Student: How does this 64-residue minibinder sit on its target, an anti-sigma factor antagonist from Zooshikella?

Target sequence: MFIEGNFPSSLCITYKFNDQDVIAFKSDLDIKTVQAAHPLIERVIEEADSNVLVDMSAVNFIDSSGITALLYLYKRLIKANRTLSLIGVKEQPLHLLHLFGVNQVLTFYDSLDTCIQALSSPVNQV

Starting binder: PRRRRRRRRRRAARAARRIERLMRRGVSKGAILRSLIDVFNEDDEELFDALIDFLLEELLRRQA

Tutor: It uses its second and third helices. Binder Leu33 and Ile37 cover a largely hydrophobic patch including target Leu71, Tyr74 and Val105, while binder Ile52, Leu55, Leu56 and Leu59 gather around target Phe100. Every structure, gain, loss and tie here is computed rather than measured.

Student: With that as the parent sequence, what does I37Q do?

Tutor: Predicted binding is far weaker. Ile37, in helix 2, rests against target Leu71, Tyr74 and Lys75, and a polar amide probably suits that greasy site poorly. The variant cannot be placed reliably.

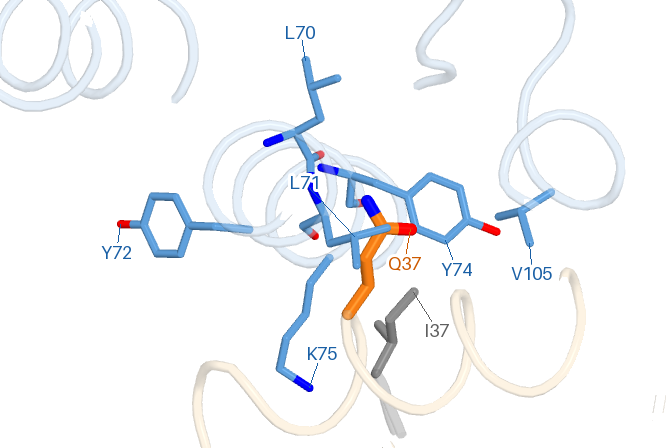
I37Q overlaid on the parent pose near target Leu71, Tyr74 and Lys75, with the old side chain gray, the new orange and target residues blue. Here and below, any dashes link polar atoms that lie close in one sampled model; the description keeps to bonds found in a majority of the models.

Student: And L33Y+F40H+L56I?

Tutor: It comes out far behind in the prediction, with no trustworthy pose. In the parent sequence, Leu33 and Leu56 flank target Phe100, and the backbone of loop residue Phe40 hydrogen-bonds to target Lys75. Tyrosine may be too bulky, but any of the three could be responsible.

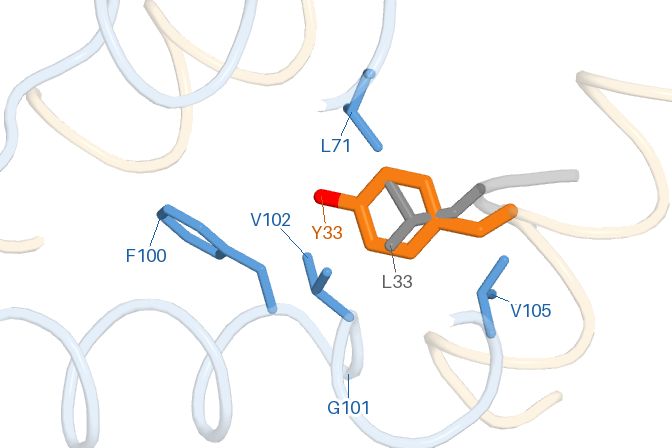
L33Y beside target Phe100, Val102 and Val105.

Student: What about D49Y?

Tutor: It is predicted to be harmless, but no help. Asp49 in helix 3 only grazes target Thr68. Tyrosine makes fuller contact there, apparently to little effect, so the parent sequence stays.

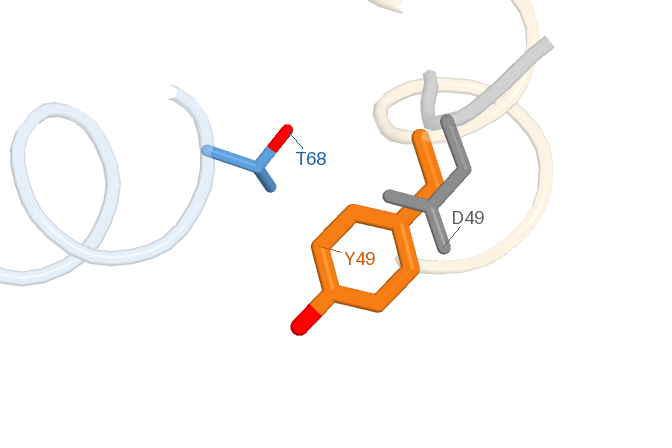
D49Y next to target Thr68.

Student: How does E42D+L56Q fare?

Tutor: Computed binding goes up, and both mutations are kept. Loop residue Glu42 hardly reaches the target, whereas Asp42 forms salt bridges with target Lys75 and Lys79 and a backbone hydrogen bond to Tyr72. Gln56 keeps target Phe100 but loses Ser64 and Leu96, and binder Lys29 gains a bond to the target's His98 backbone. Charge pairing is a plausible cause, though neither mutation is tested alone.

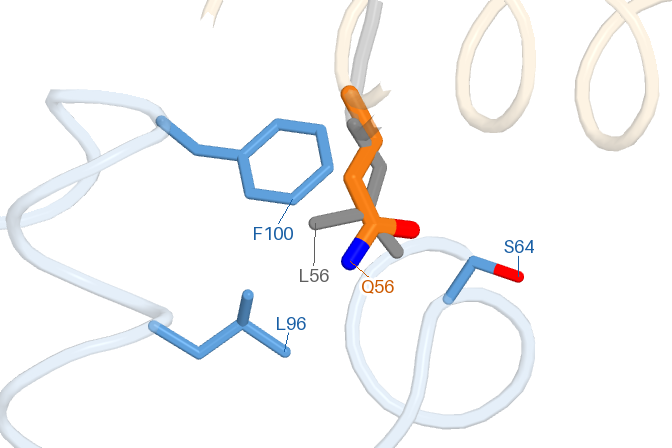
L56Q among target Ser64, Leu96 and Phe100.

Student: What happens with I37V?

Tutor: Predicted binding is about the same. Valine retains the contacts with target Leu71, Tyr74 and Lys75, suggesting that a smaller branched hydrophobe suffices. The parent sequence keeps Ile37.

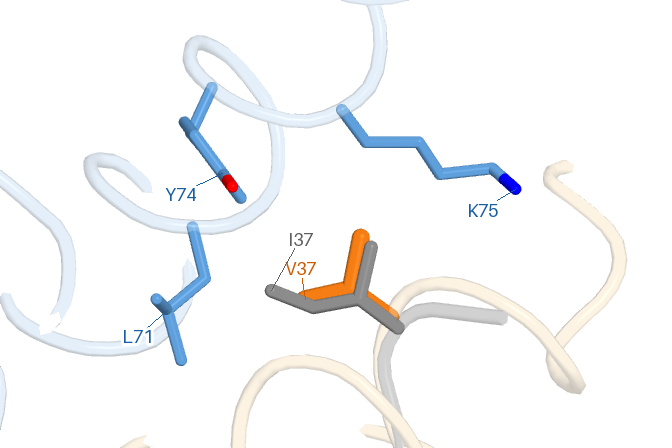
I37V against target Leu71, Tyr74 and Lys75.

Student: And E45F?

Tutor: That is a predicted gain, and it carries forward. Glu45 in helix 3 hydrogen-bonds to target His38 and touches Tyr72. Phenylalanine gives up the bond but lies across target Thr68, Ala69 and Tyr72, so broader nonpolar contact seems to be worth more.

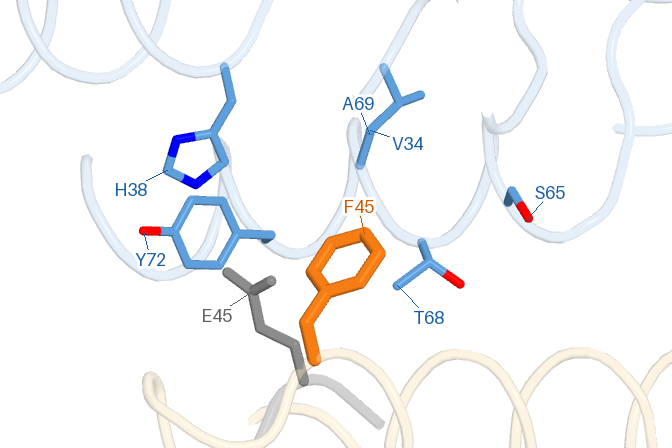
E45F near target His38, Thr68, Ala69 and Tyr72.

Student: What does S28L+K29L do?

Tutor: Computed binding goes down sharply. Binder position 28 just brushes target Gln104 either way. Leu29 still touches target Phe100 and Gly101 but lacks lysine's hydrogen bonds to the backbone of His98 and Leu99, which may explain the drop. Binder Leu60 also leaves target Leu99, and new bonds to target Tyr74 and Arg76 do not compensate.

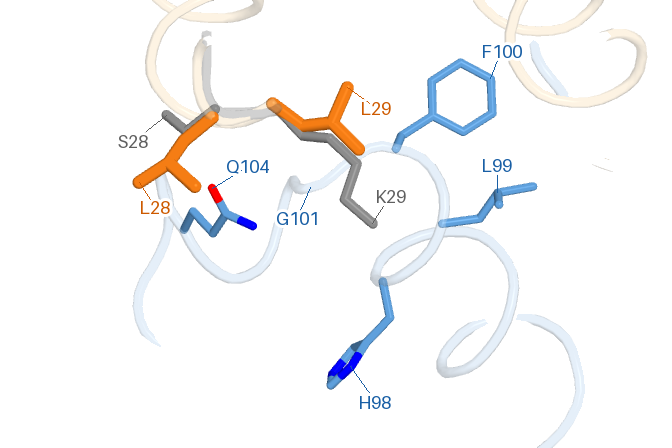
S28L+K29L beside target His98, Leu99 and Gln104.

Student: How about L33I+F40W+L55F?

Tutor: It gives a large predicted loss. Ile33 picks up target Leu71 but loses Phe100 and Gly101, and Trp40 loses target Tyr72. Phe55 still meets target Phe100, while binder Leu59 no longer does. The new residues are all hydrophobic, so shape is probably the trouble.

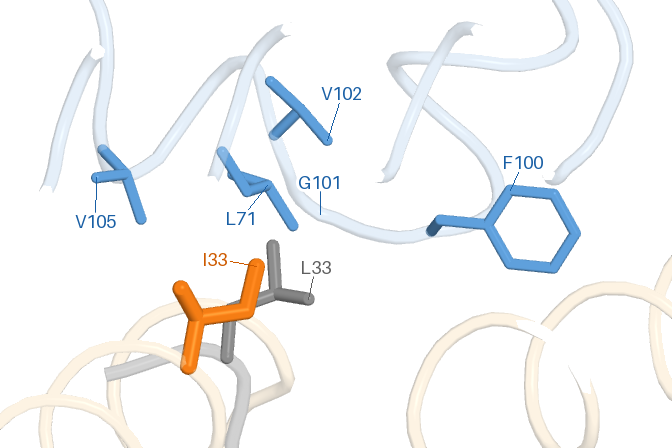
L33I among target Leu71, Phe100 and Val102.

Student: And F40M+L60E?

Tutor: This design comes out behind in the prediction. Met40 keeps target Tyr72 and Lys75, and Glu60 keeps target Leu99, though binder Phe45 slips off target Thr68. A charge beside that leucine may be costly, but the contacts do not settle the cause.

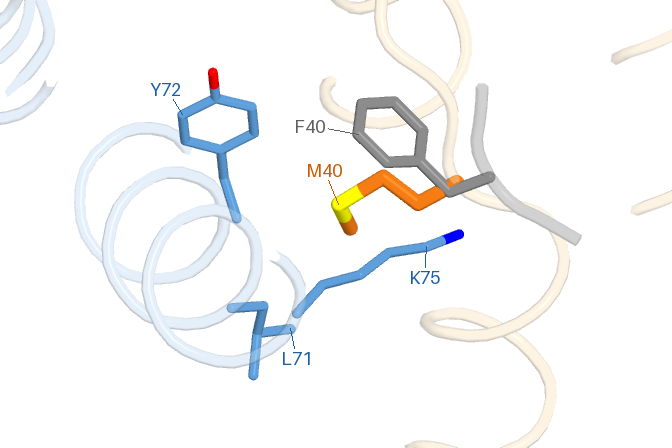
F40M near target Leu71, Tyr72 and Lys75.

Student: What comes of L33F+L55D?

Tutor: The pair is predicted to be very harmful, and its placement is uncertain. Phenylalanine may crowd Leu33's site by target Val102 and Val105, while aspartate would put a charge where Leu55 meets target Phe100.

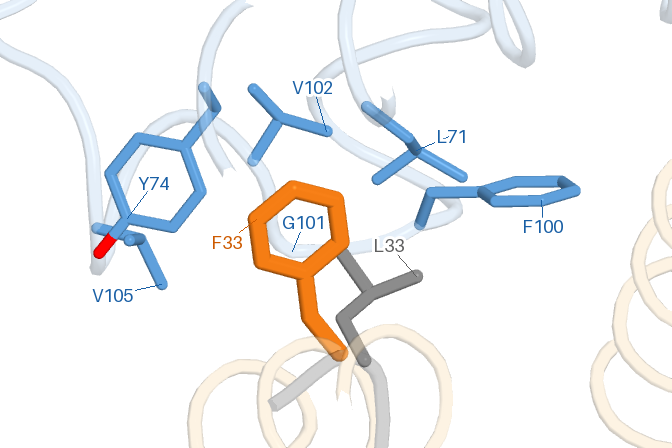
L33F beside target Phe100, Val102 and Val105.

Student: And L33E+F45Q+L59I?

Tutor: Predicted binding is much weaker, with no dependable pose to inspect. Leu33, by target Val102, and Phe45, by target Tyr72, both turn polar, which plausibly costs hydrophobic contact. The effect of reshaping Leu59, by target Leu99, cannot be separated out.

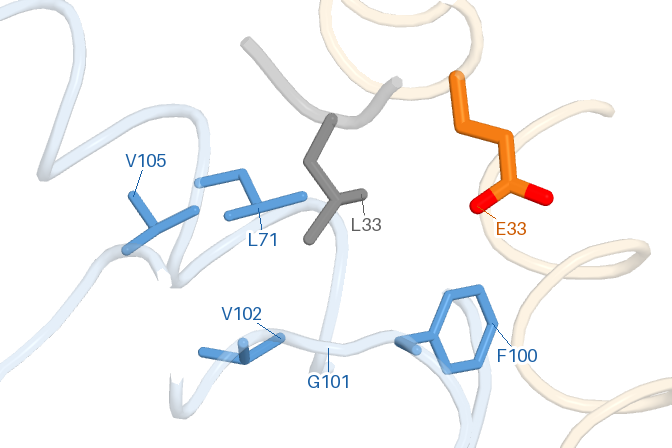
L33E overlaid on the parent pose near target Phe100, Val102 and Val105.

Student: What about F48M+L59R?

Tutor: It falls far behind in the prediction, and its contacts are uncertain. In the parent's helix 3, Phe48 covers target Thr68 and Leu71, and Leu59 covers target Leu99 and Phe100. Arginine may be unwelcome on that nonpolar pair, though methionine could contribute.

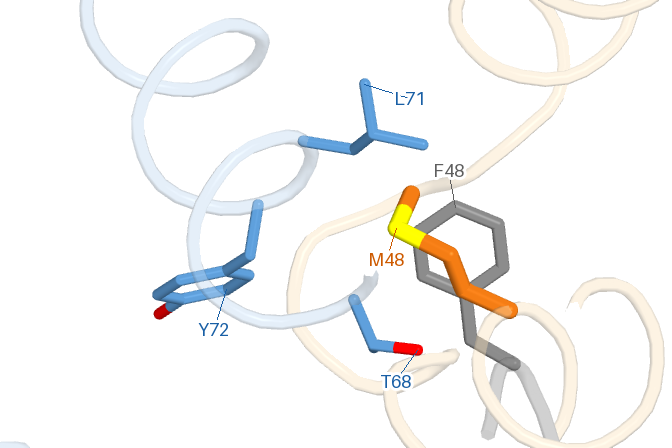
F48M near target Thr68, Leu71 and Tyr72.

Student: How does Q56E+L59F do?

Tutor: Computed binding goes down. Both positions still touch target Phe100, and Phe59 keeps target Leu99, so the contacts leave this unexplained.

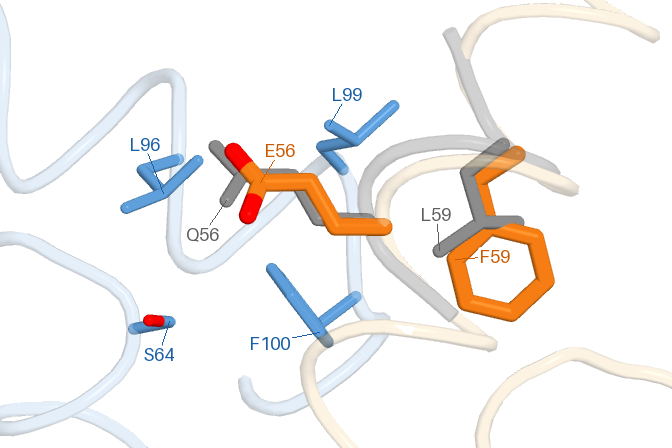
Q56E+L59F around target Leu99 and Phe100.

Student: And F48N+D49F?

Tutor: It comes out ahead in the prediction and becomes the parent sequence. Asn48 largely withdraws from target Thr68 and Leu71, while Phe49 trades a hydrogen bond to target Thr68 for packing against Ser64 and Ser65. Binder Phe40 now reaches target Leu71, and binder Phe45 shifts from target Tyr72 to Val34. Moving the ring along helix 3 may improve the overall fit, but the credit belongs to the pair.

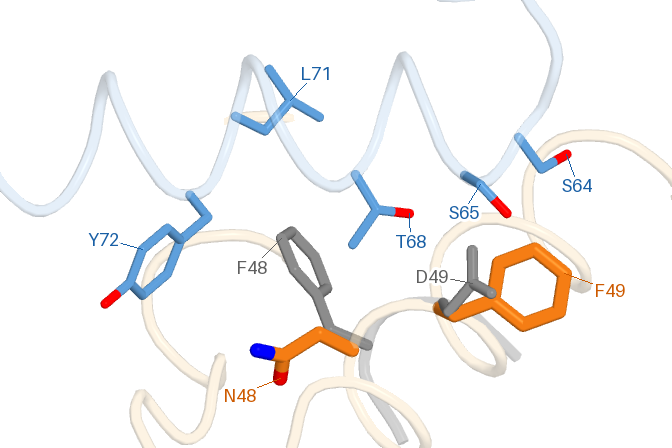
F48N+D49F by target Ser64, Ser65, Thr68 and Leu71.

Student: What does K29R do?

Tutor: Computed binding holds about level, so Lys29 stays. Arginine rests on target Leu99 instead of Phe100 and Gly101, but preserves the hydrogen bond to the Leu99 backbone, which may be what matters.

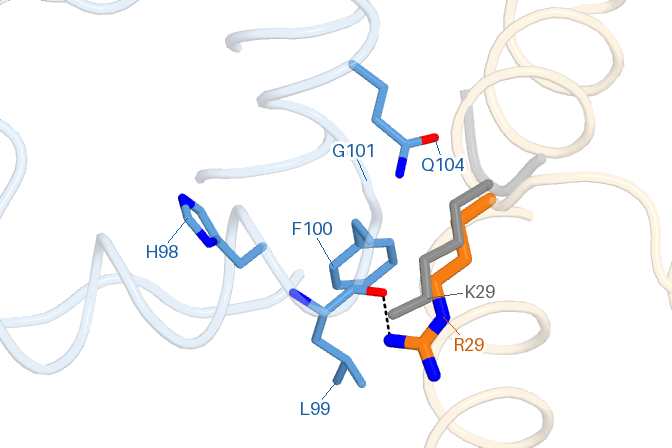
K29R beside target Leu99, Phe100 and Gly101.

Student: How about F40M+I52V+D53V?

Tutor: Predicted binding is stronger, and all three carry forward. Met40 keeps target Leu71 and Tyr72 but drops Thr68. Val52 keeps target Ser64, Ile67, Thr68 and Phe100 but drops Leu71, and binder position 53 still only skims target Ser64. The backbones of binder Ile37 and Asp38 gain hydrogen bonds to target Lys75, which loses its salt bridge to binder Asp42. Slimmer side chains may let the binder settle differently, though no single mutation can be credited.

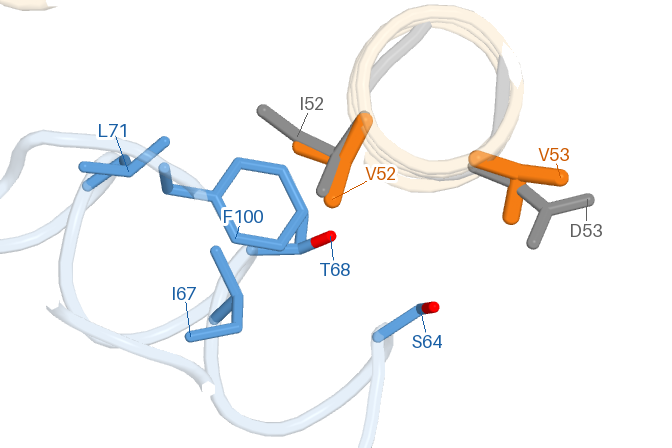
I52V+D53V near target Ser64, Ile67, Thr68 and Phe100.

Student: And K29R+R34M+D38A?

Tutor: The prediction is roughly a tie, leaving the parent sequence in place. Met34 replaces a hydrogen bond to target Tyr74 with packing, and Arg29 still bonds to target Leu99. Ala38 holds target Lys75 through its backbone, so the aspartate side chain seems dispensable.

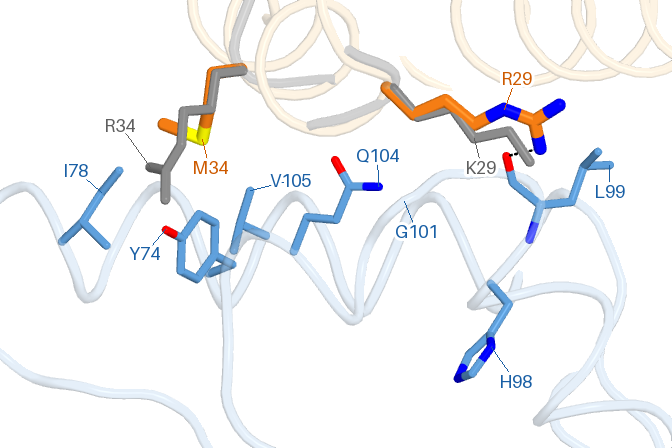
K29R+R34M near target Tyr74, Leu99 and Val105.

Student: What about E20S+K29R?

Tutor: It is predicted to be neutral and is not kept. Position 20, in binder helix 1, has no lasting target contact with either residue, and Arg29 again preserves the bond to the target's Leu99 backbone.

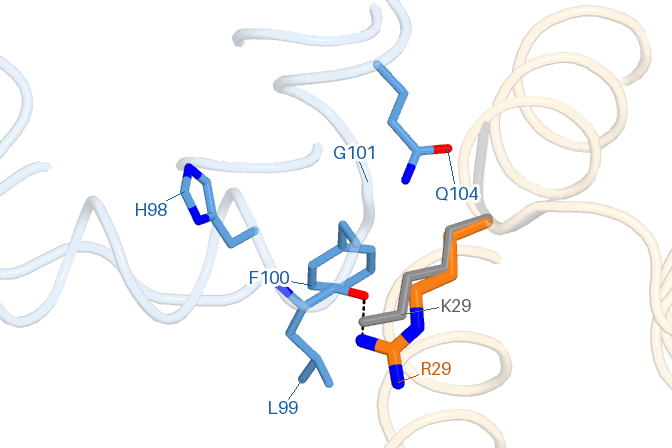
K29R with target His98, Leu99 and Gly101.

Student: Which design is best overall?

Tutor: The one carrying F40M+E42D+E45F+F48N+D49F+I52V+D53V+L56Q. Its predicted binding is far stronger than the starting design's, and its interface is modelled with confidence.

Its sequence: PRRRRRRRRRRAARAARRIERLMRRGVSKGAILRSLIDVMNDDDFELNFALVVFLQEELLRRQA

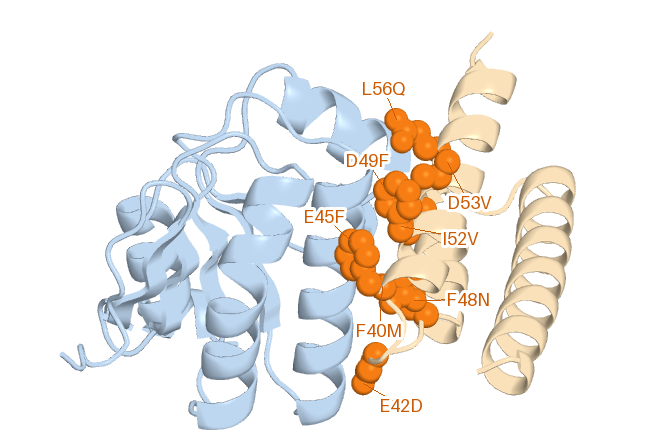
The final complex, with the target pale blue, the binder pale orange and side chains that differ from the start as orange spheres.

Student: So what does this target want from a binder?

Tutor: The predictions favor a closely fitted aliphatic core: binder Leu33 and either isoleucine or valine at 37 on the patch around target Leu71, with binder Val52, Leu55 and Leu59 around target Phe100. They also favor an aromatic ring at binder position 45, and another at 49, over target Ser64 and Ser65, when paired with asparagine at 48.

Around that core, they favor lysine or arginine at binder position 29 to bond with the target's Leu99 backbone, binder Asp42 facing target Lys79, a hydrophobe at 40 against target Tyr72, and backbone groups within reach of target Lys75. Avoid glutamine at binder position 37, and be wary of losing the hydrogen bond at 29 or putting charges or larger rings at 33, 55 and 59, although those latter warnings rest on combined mutations.